Designing a nanobody against an NlpC/P60 protein

The target was an NlpC/P60 family protein from Dialister micraerophilus. The binding site spanned several strands, their neighboring loops and an adjoining helical surface.

Target sequence: MIEYEDLLDIPYKHNGRDKNGIDCYGLVVEVFKRYGIKVPEYQAPYHDYKKINDLYMEDTNNGIWEKTHYTETAPPLAVAMRLGSSVVNHIGVYIGDNKIIHCTENFNVSVFDNTSPQYKRLIVGYYKLRGVQ

Starting nanobody: QVQLVEYGGGSVQAGGYLRLSCVASGSDFSLNVMGWYRQAPGKERELVASINLDRYTYYADSVKGRFTISRDNAKNTVYLQMNSLKPEDTAVYYCAAVKVDDYSTKYWGQGTQVTVSS

The two are predicted to dock like this:
């Protein structure tokens, strides 16, 4: 499992991509990079539901992300989530050992247990980068 | 709808300790991510520590090894144990809560003053 404790110091910043600030997809980019994997770059307006929802609705991703399960594919896995929404509006990363890391405006970068009932019901699916994992 | 009340602030000499508590009401506490923020005069409010439903914790670098956050779900209470206090820890400390199923809404306490004299 990769080292992640230094990521917990990074504040939330919309479209942030570095140690001065990071958003939910910026965290995906950084975590995948630590696994040696380069992911597509997206720019997202504040709460870009279309880009996040497009990951969930595979026809706009043109097969770049492939739905899988954390019991079948080794980390890292992108994790699509609904946070107070009827559509996918958030993304985190499964990093193994039942841990998901994500970044929210309210509490910055944090980790949760993907098997905890309260968190599990927010998860819509797990995705790997097709042809790389 | 969530109400938060902080306790345990006060004045202490450098090197001393304080324990803050925050009692929550008005929601299922077990569904709250809890945090402590602080705001010193002339500075922006900063996140000091947080604890989620699974008791995973975060600490700002400035307090790591000195502060410990914990929660007692039976008492609807989150604690901040502050050891080895320094004058730069002087601030108003605020309890905050976010419900895990409504991550867009943050609830705040009224704050409690912590003053550390040299």
């Amino acid at each position: 499992m990769i080292e992640y404790e230094d990521l917990l110091d990074i504040p939330y910043k919309h479209n942030g991509r570095d140690k001065n600030g990071i958003d939910c997809y910026g965290l995906v980019v950084e975590v995948f990079k630590r696994y040696g994997i380069k992911v597509p770059e997206y720019q997202a307006p504040y709460h870009d539901y279309k880009k996040i929802n497009d990951l969930y609705m595979e026809d706009t991703n043109n097969g770049i992300w492939e739905k899988t399960h954390y019991t079948e594919t080794a980390p890292p896995l992108a994790v699509a989530m609904r946070l107070g929404s009827s559509v996918v509006n958030h993304i985190g990363v499964y990093i193994g050992d039942n841990k998901i890391i994500h970044c929210t405006e309210n509490f910055n970068v944090s980790v949760f247990d993907n098997t905890s009932p309260q968190y599990k019901r927010l998860i819509v699916g797990y995705y790997k980068l097709r042809g790389v994992q | 709808q969530v109400q938060l009340v902080e306790y345990g602030g006060g004045s202490v000499q450098a090197g001393g300790y304080l324990r803050l508590s925050c009692v929550a009401s008005g929601s299922d506490f077990s569904l709250n991510v809890m945090g402590w923020y602080r705001q010193a005069p002339g500075k922006e409010r900063e996140l000091v520590a947080s604890i989620n439903l699974d008791r995973y914790t975060y600490y700002a670098d400035s307090v790591k090894g000195r502060f410990t956050i914990s929660r007692d779900n039976a008492k609807n209470t989150v604690y901040l144990q502050m050891n080895s206090l320094k004058p730069e820890d002087t601030a108003v400390y605020y309890c905050a809560a976010v419900k895990v199923d409504d991550y867009s809404t943050k609830y705040w306490g009224q704050g409690t003053q912590v003053t550390v004299s040299s």

All structures and binding outcomes here were computed, not measured. Residues are numbered sequentially along each chain, rather than by an antibody scheme.

At the start, the nanobody's second binding loop, CDR2, reached from target L8 and D9 across V111 to D113 and on to Y119. CDR1 touched target F107 and Q118, while CDR3 met target L83, T104, N106, F107, Y119 and R121. Each mutant was made from, and compared with, the best design so far, called the incumbent. Substitutions always refer to the nanobody.

Mutant 1. The S50N/K106N variant was predicted to bind less avidly than the incumbent. In CDR2, S50 had rested against target F107, while K106 in CDR3 had hydrogen-bonded to the backbone of target N106. Asparagine may have been too bulky at the first position or too short at the second, but the mutant could not be placed reliably enough to tell.

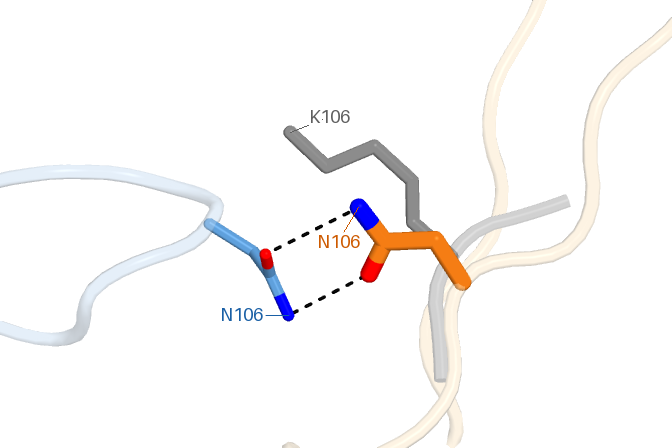
K106N beside target N106, with the old side chain in gray, the new one in orange and the target in blue. Here and below, any dashes link polar atoms that lie close in one sampled model; the text counts only contacts that most of the models share.

Mutant 2. With Y56H/Y58R, the nanobody was expected to associate less readily than the incumbent. Both tyrosines lay in CDR2, Y56 against target K99, V111 and F112, and Y58 against target L8 and D9. Arginine could in principle pair with that aspartate, but no trustworthy structure emerged to show it, and neither substitution could be blamed alone.

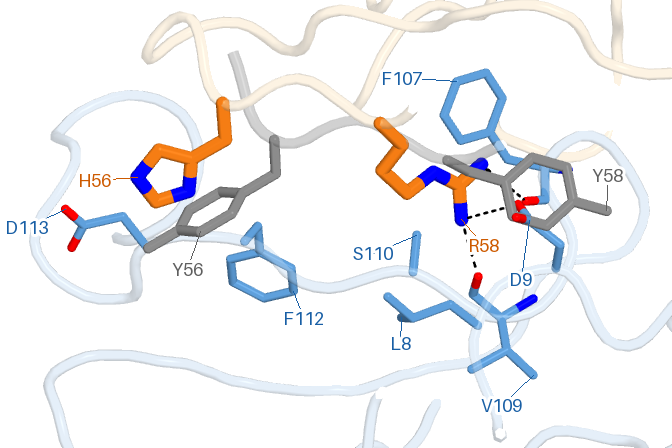
Y56H/Y58R among target residues including L8, D9, F112 and D113.

Mutant 3. Following D101E, the modelled complex was about as stable as before, and the incumbent stayed. D101 in CDR3 had formed a salt bridge with target R121. Glutamate kept the negative charge on a longer arm, which might explain the tolerance, although its own contacts remained uncertain.

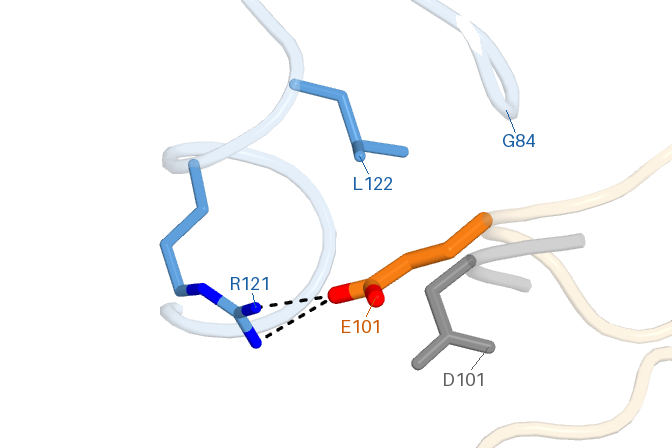
D101E with target G84, R121 and L122.

Mutant 4. In the model, Y103W appeared to leave the nanobody no better or worse at binding, and it was not kept. This CDR3 position still lay against target L83 and T104 and retained a backbone hydrogen bond with target N106. The larger ring also reached target L122, for no evident benefit.

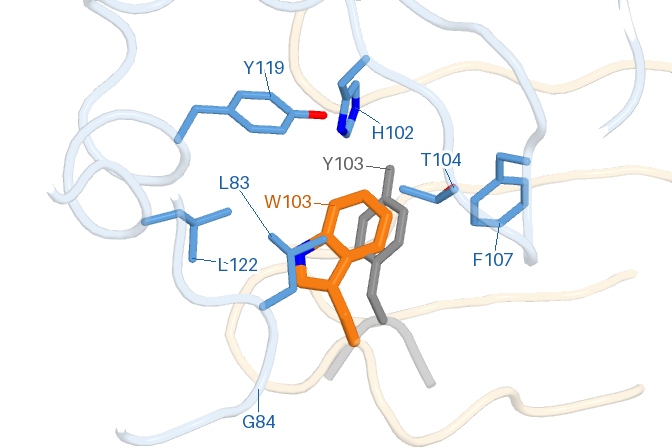
Y103W among target residues including L83, T104 and L122.

Mutant 5. Predicted affinity was compromised by L53F. The CDR2 leucine had nestled against Q118 and Y119 on the target's helix. Phenylalanine is also hydrophobic, so its broad, rigid ring may have been the problem, though there was no dependable structure to confirm this.

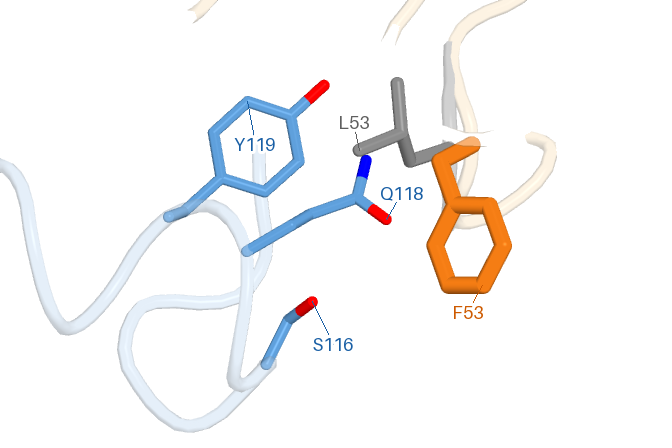
L53F with target S116, Q118 and Y119.

Mutant 6. The N32L/V100F variant was predicted to bind far more avidly than the incumbent, and replaced it. In CDR3, V100 had touched only target Y119, whereas F100 spread across target Q118, Y119 and L122. Its neighbors also engaged target G84, D101 through a backbone-to-backbone hydrogen bond and D102 through packing. Position 32 in CDR1 made no lasting contact before or after. A ring covering more of the helix was the most visible explanation, but an indirect contribution from L32 could not be excluded.

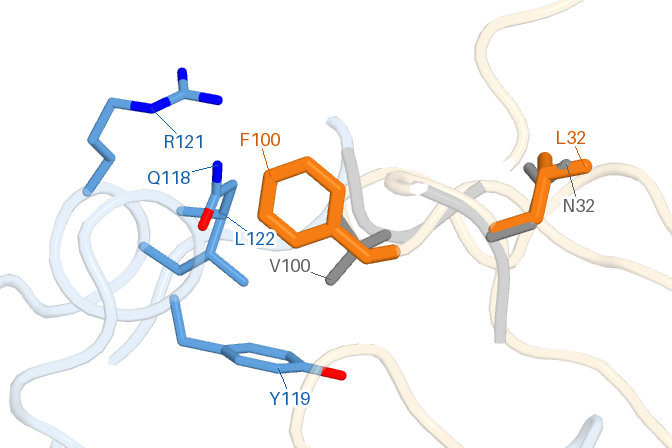
N32L/V100F with target Q118, Y119, R121 and L122.

Mutant 7. The V33I variant was expected to associate about as readily as the new incumbent, so valine stayed. Either side chain at this CDR1 position leaned on target F107, and nanobody Y58 picked up contact with target D9. There seemed to be room for an extra methyl group, but little reward for it.

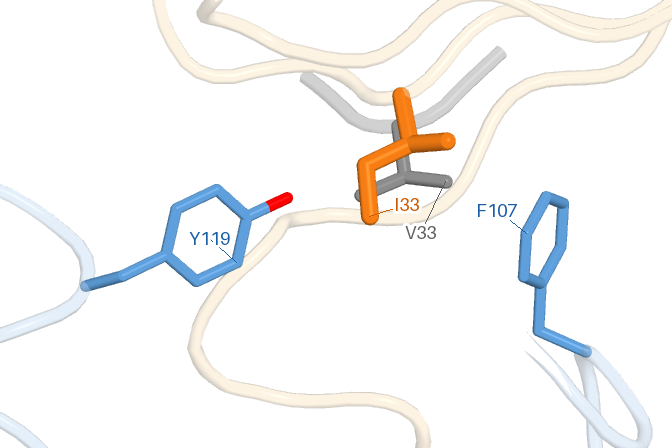
V33I with target F107 and Y119.

Mutant 8. Following L53F, this time on top of N32L/V100F, the complex was predicted to be far less stable. L53 had still been resting on target Q118 and Y119, and again the mutant's placement was unresolved. A loss in both backgrounds suggested that the ring fitted poorly here.

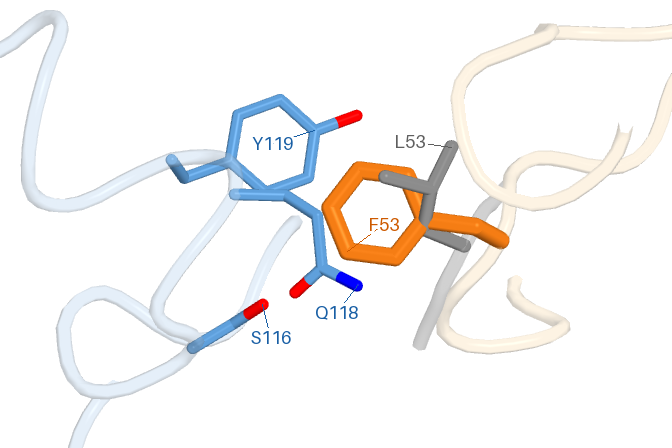
L53F beside target S116, Q118 and Y119.

Mutant 9. In the model, D54Q/F100L appeared to leave the nanobody worse at binding. In CDR2, Q54 preserved the aspartate's contacts with target D113 and Y119 but lost its hydrogen bond to target S116. L100 reached the same helix residues as F100, though with a smaller, nonaromatic surface. Elsewhere, nanobody D102 left target G84, and nanobody K106 lost its hydrogen bond to target N106. Either substitution could have been responsible.

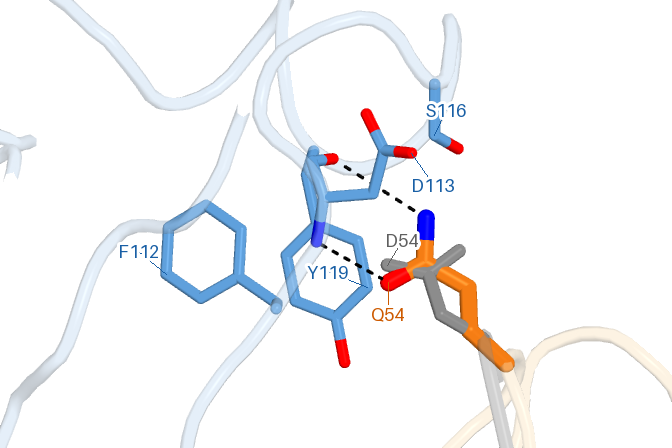
D54Q with target F112, D113, S116 and Y119.

Mutant 10. Predicted affinity fell with Y56D/T57V/D101N. Where Y56 had covered target K99, V111 and F112, aspartate only grazed the strand and brought a negative charge near target D113. Nanobody D54 also lost its contacts with target D113 and Y119. Position 57 had no consistent partner either way, and N101 kept the backbone bond to target G84, making position 56 the likeliest source of trouble.

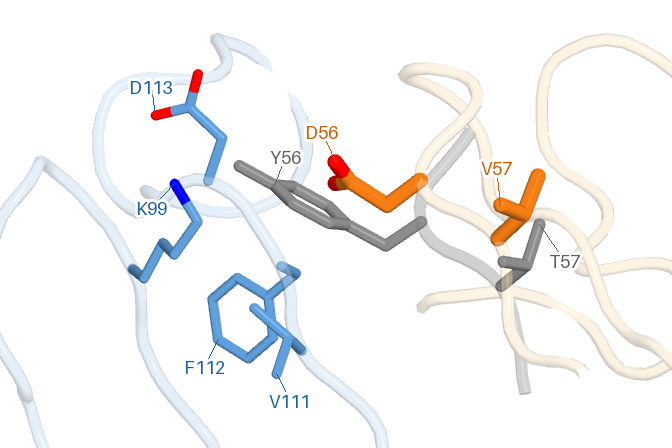
Y56D/T57V with target K99, V111, F112 and D113.

Mutant 11. The L31F/L53I/K99R variant was expected to bind more avidly, and became the incumbent. The contacts did not explain why. I53 lay on target Q118 and Y119 as leucine had, F31 in CDR1 only brushed target Q118 where L31 had packed, and CDR3 position 99 still had no regular contact. Nanobody N52 and D54 even lost their hydrogen bonds to the backbone of target V111 and D113, respectively.

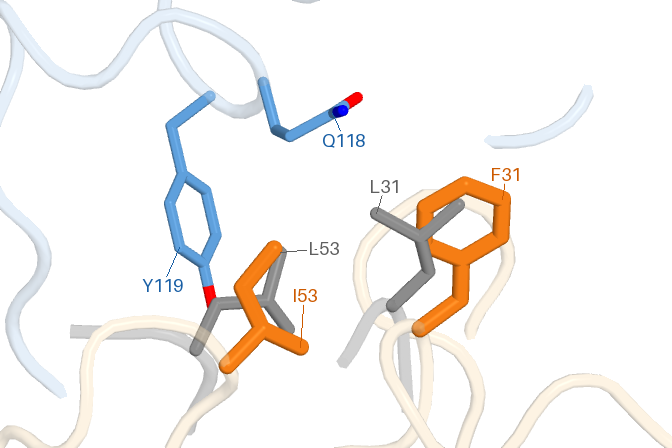
L31F/L53I with target Q118 and Y119.

Mutant 12. With Y56I, the nanobody was predicted to associate more readily, and the substitution was carried forward. By this stage, Y56 had been lying against target D113 and hydrogen-bonding to it. Isoleucine gave up that bond but packed against both F112 and D113 of the target. Compact, nonpolar contact with this strand may have been worth more than the tyrosine's hydrogen bond.

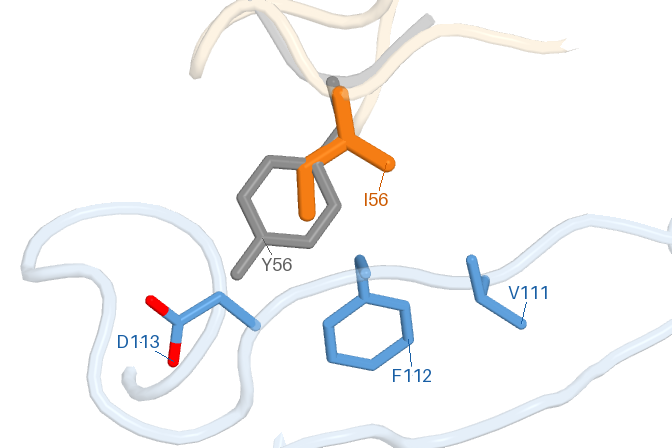
Y56I with target V111, F112 and D113.

Mutant 13. Following S50I/I53K, the computed complex was far less stable than the incumbent's. S50 had only skimmed target F107, while I53 had sat against target Q118 and Y119. Lysine may have put a charge where nonpolar packing was needed, or isoleucine may have crowded position 50. Without a reliable structure, both remained guesses.

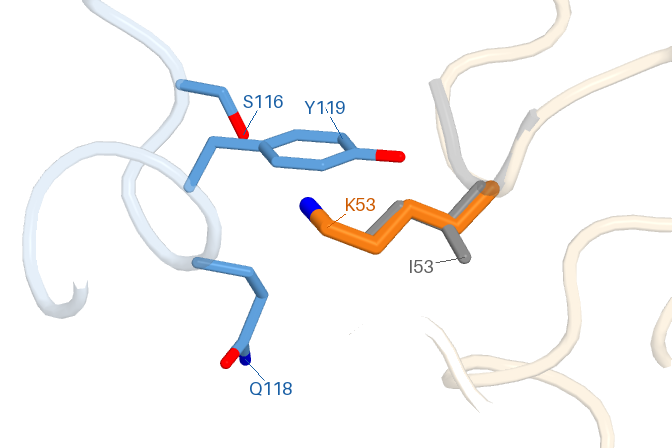
I53K, laid onto the earlier design's pose, with target S116, Q118 and Y119.

Mutant 14. In the model, S50K/D101N appeared to make the nanobody a poorer binder. Yet K50 went well beyond serine's light touch, forming a salt bridge with target D9, packing against target F107 and hydrogen-bonding to its backbone. N101 kept the contacts with target G84 and L122, although nanobody D102 slipped away from that glycine. The new contacts did not account for the outcome, but stripping water from a lysine may have cost more than they returned.

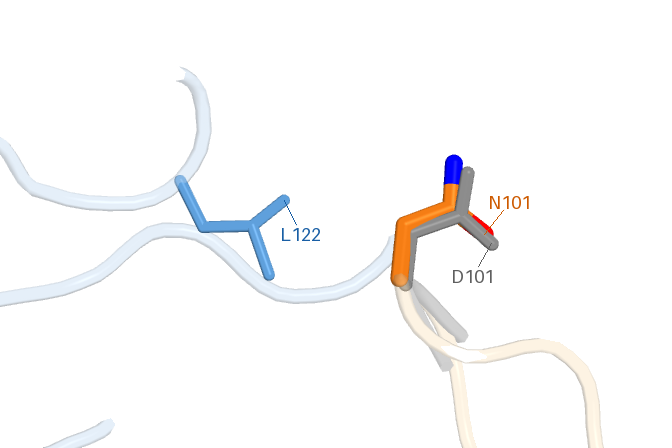
D101N beside target L122.

Mutant 15. Predicted affinity was severely compromised by Y103I/T105D/K106Y in CDR3. Y103 had been lying against target H102, T104 and F107, with a backbone hydrogen bond to target N106. Isoleucine touched only target L83 and T104, and that bond disappeared, as did the one from nanobody S104. D105 lost threonine's faint contact with target N106, and Y106 hydrogen-bonded to the backbone of target E105 instead of N106. New contacts around target N106 and F107, from Y106 and framework residues Y37 and L47, apparently could not make up for the disturbed loop.

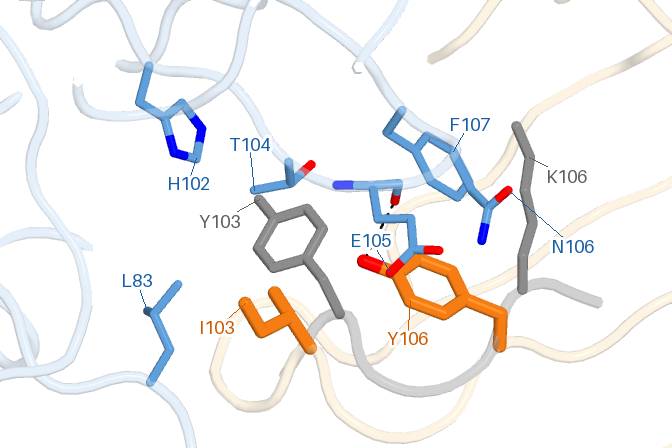
Y103I/K106Y among target residues including H102, T104, E105, N106 and F107.

Mutant 16. The D102L/Y103F/S104Y variant was predicted to bind far less avidly than the incumbent. This stretch of CDR3 had touched target G84, set a ring against target H102, T104 and F107, and made backbone hydrogen bonds with target N106. The mutant had no clearly defined binding position. Since phenylalanine preserved the ring, the missing hydroxyl or the bulkier neighbors were plausible causes.

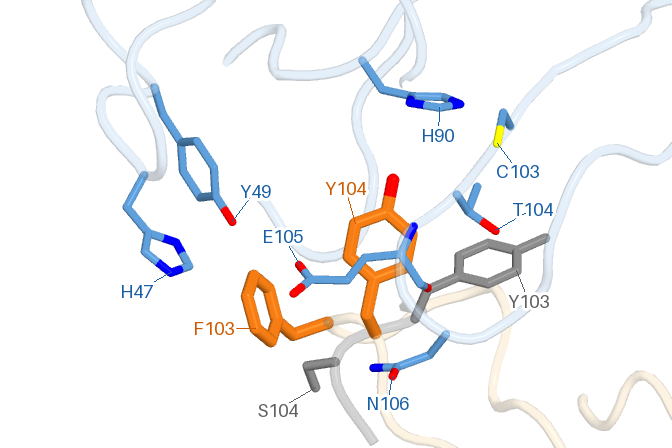
Y103F/S104Y, laid onto the earlier design's pose, near target residues including H90, T104, E105 and N106.

The best design overall was mutant 12, which carried L31F/N32L/L53I/Y56I/K99R/V100F and was predicted to bind far better than the starting nanobody.

Final sequence: QVQLVEYGGGSVQAGGYLRLSCVASGSDFSFLVMGWYRQAPGKERELVASINIDRITYYADSVKGRFTISRDNAKNTVYLQMNSLKPEDTAVYYCAAVRFDDYSTKYWGQGTQVTVSS

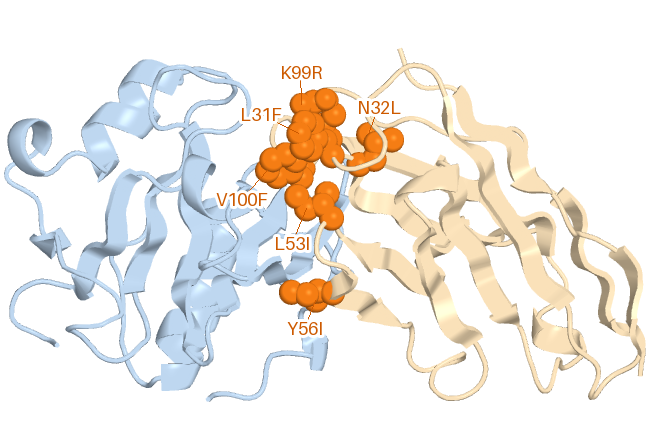
The whole final complex, with the target in pale blue, the nanobody in pale orange and the side chains that differ from the start as orange spheres.

Against this target, the predictions favored hydrophobic side chains of particular shapes. The target helix bearing Q118, Y119 and L122 was best served by designs with phenylalanine at nanobody position 100 and a branched aliphatic residue at 53. On the target strand at F112 and D113, isoleucine at nanobody position 56 gave the only gain traceable to a single substitution.

They also favored keeping the CDR3 backbone bonds to target G84 and N106, with tyrosine or tryptophan at nanobody position 103 and lysine at 106. In CDR2, the best design retained a small serine at 50, an aspartate at 54 to meet target S116, and a tyrosine at 58 against target L8 and D9.

The clearest thing to avoid was phenylalanine at 53. Larger residues at 50, lysine at 53, aspartate at 56 and wholesale changes across 102 to 106 also accompanied weaker predicted binding, though each was seen only in mutants with several substitutions.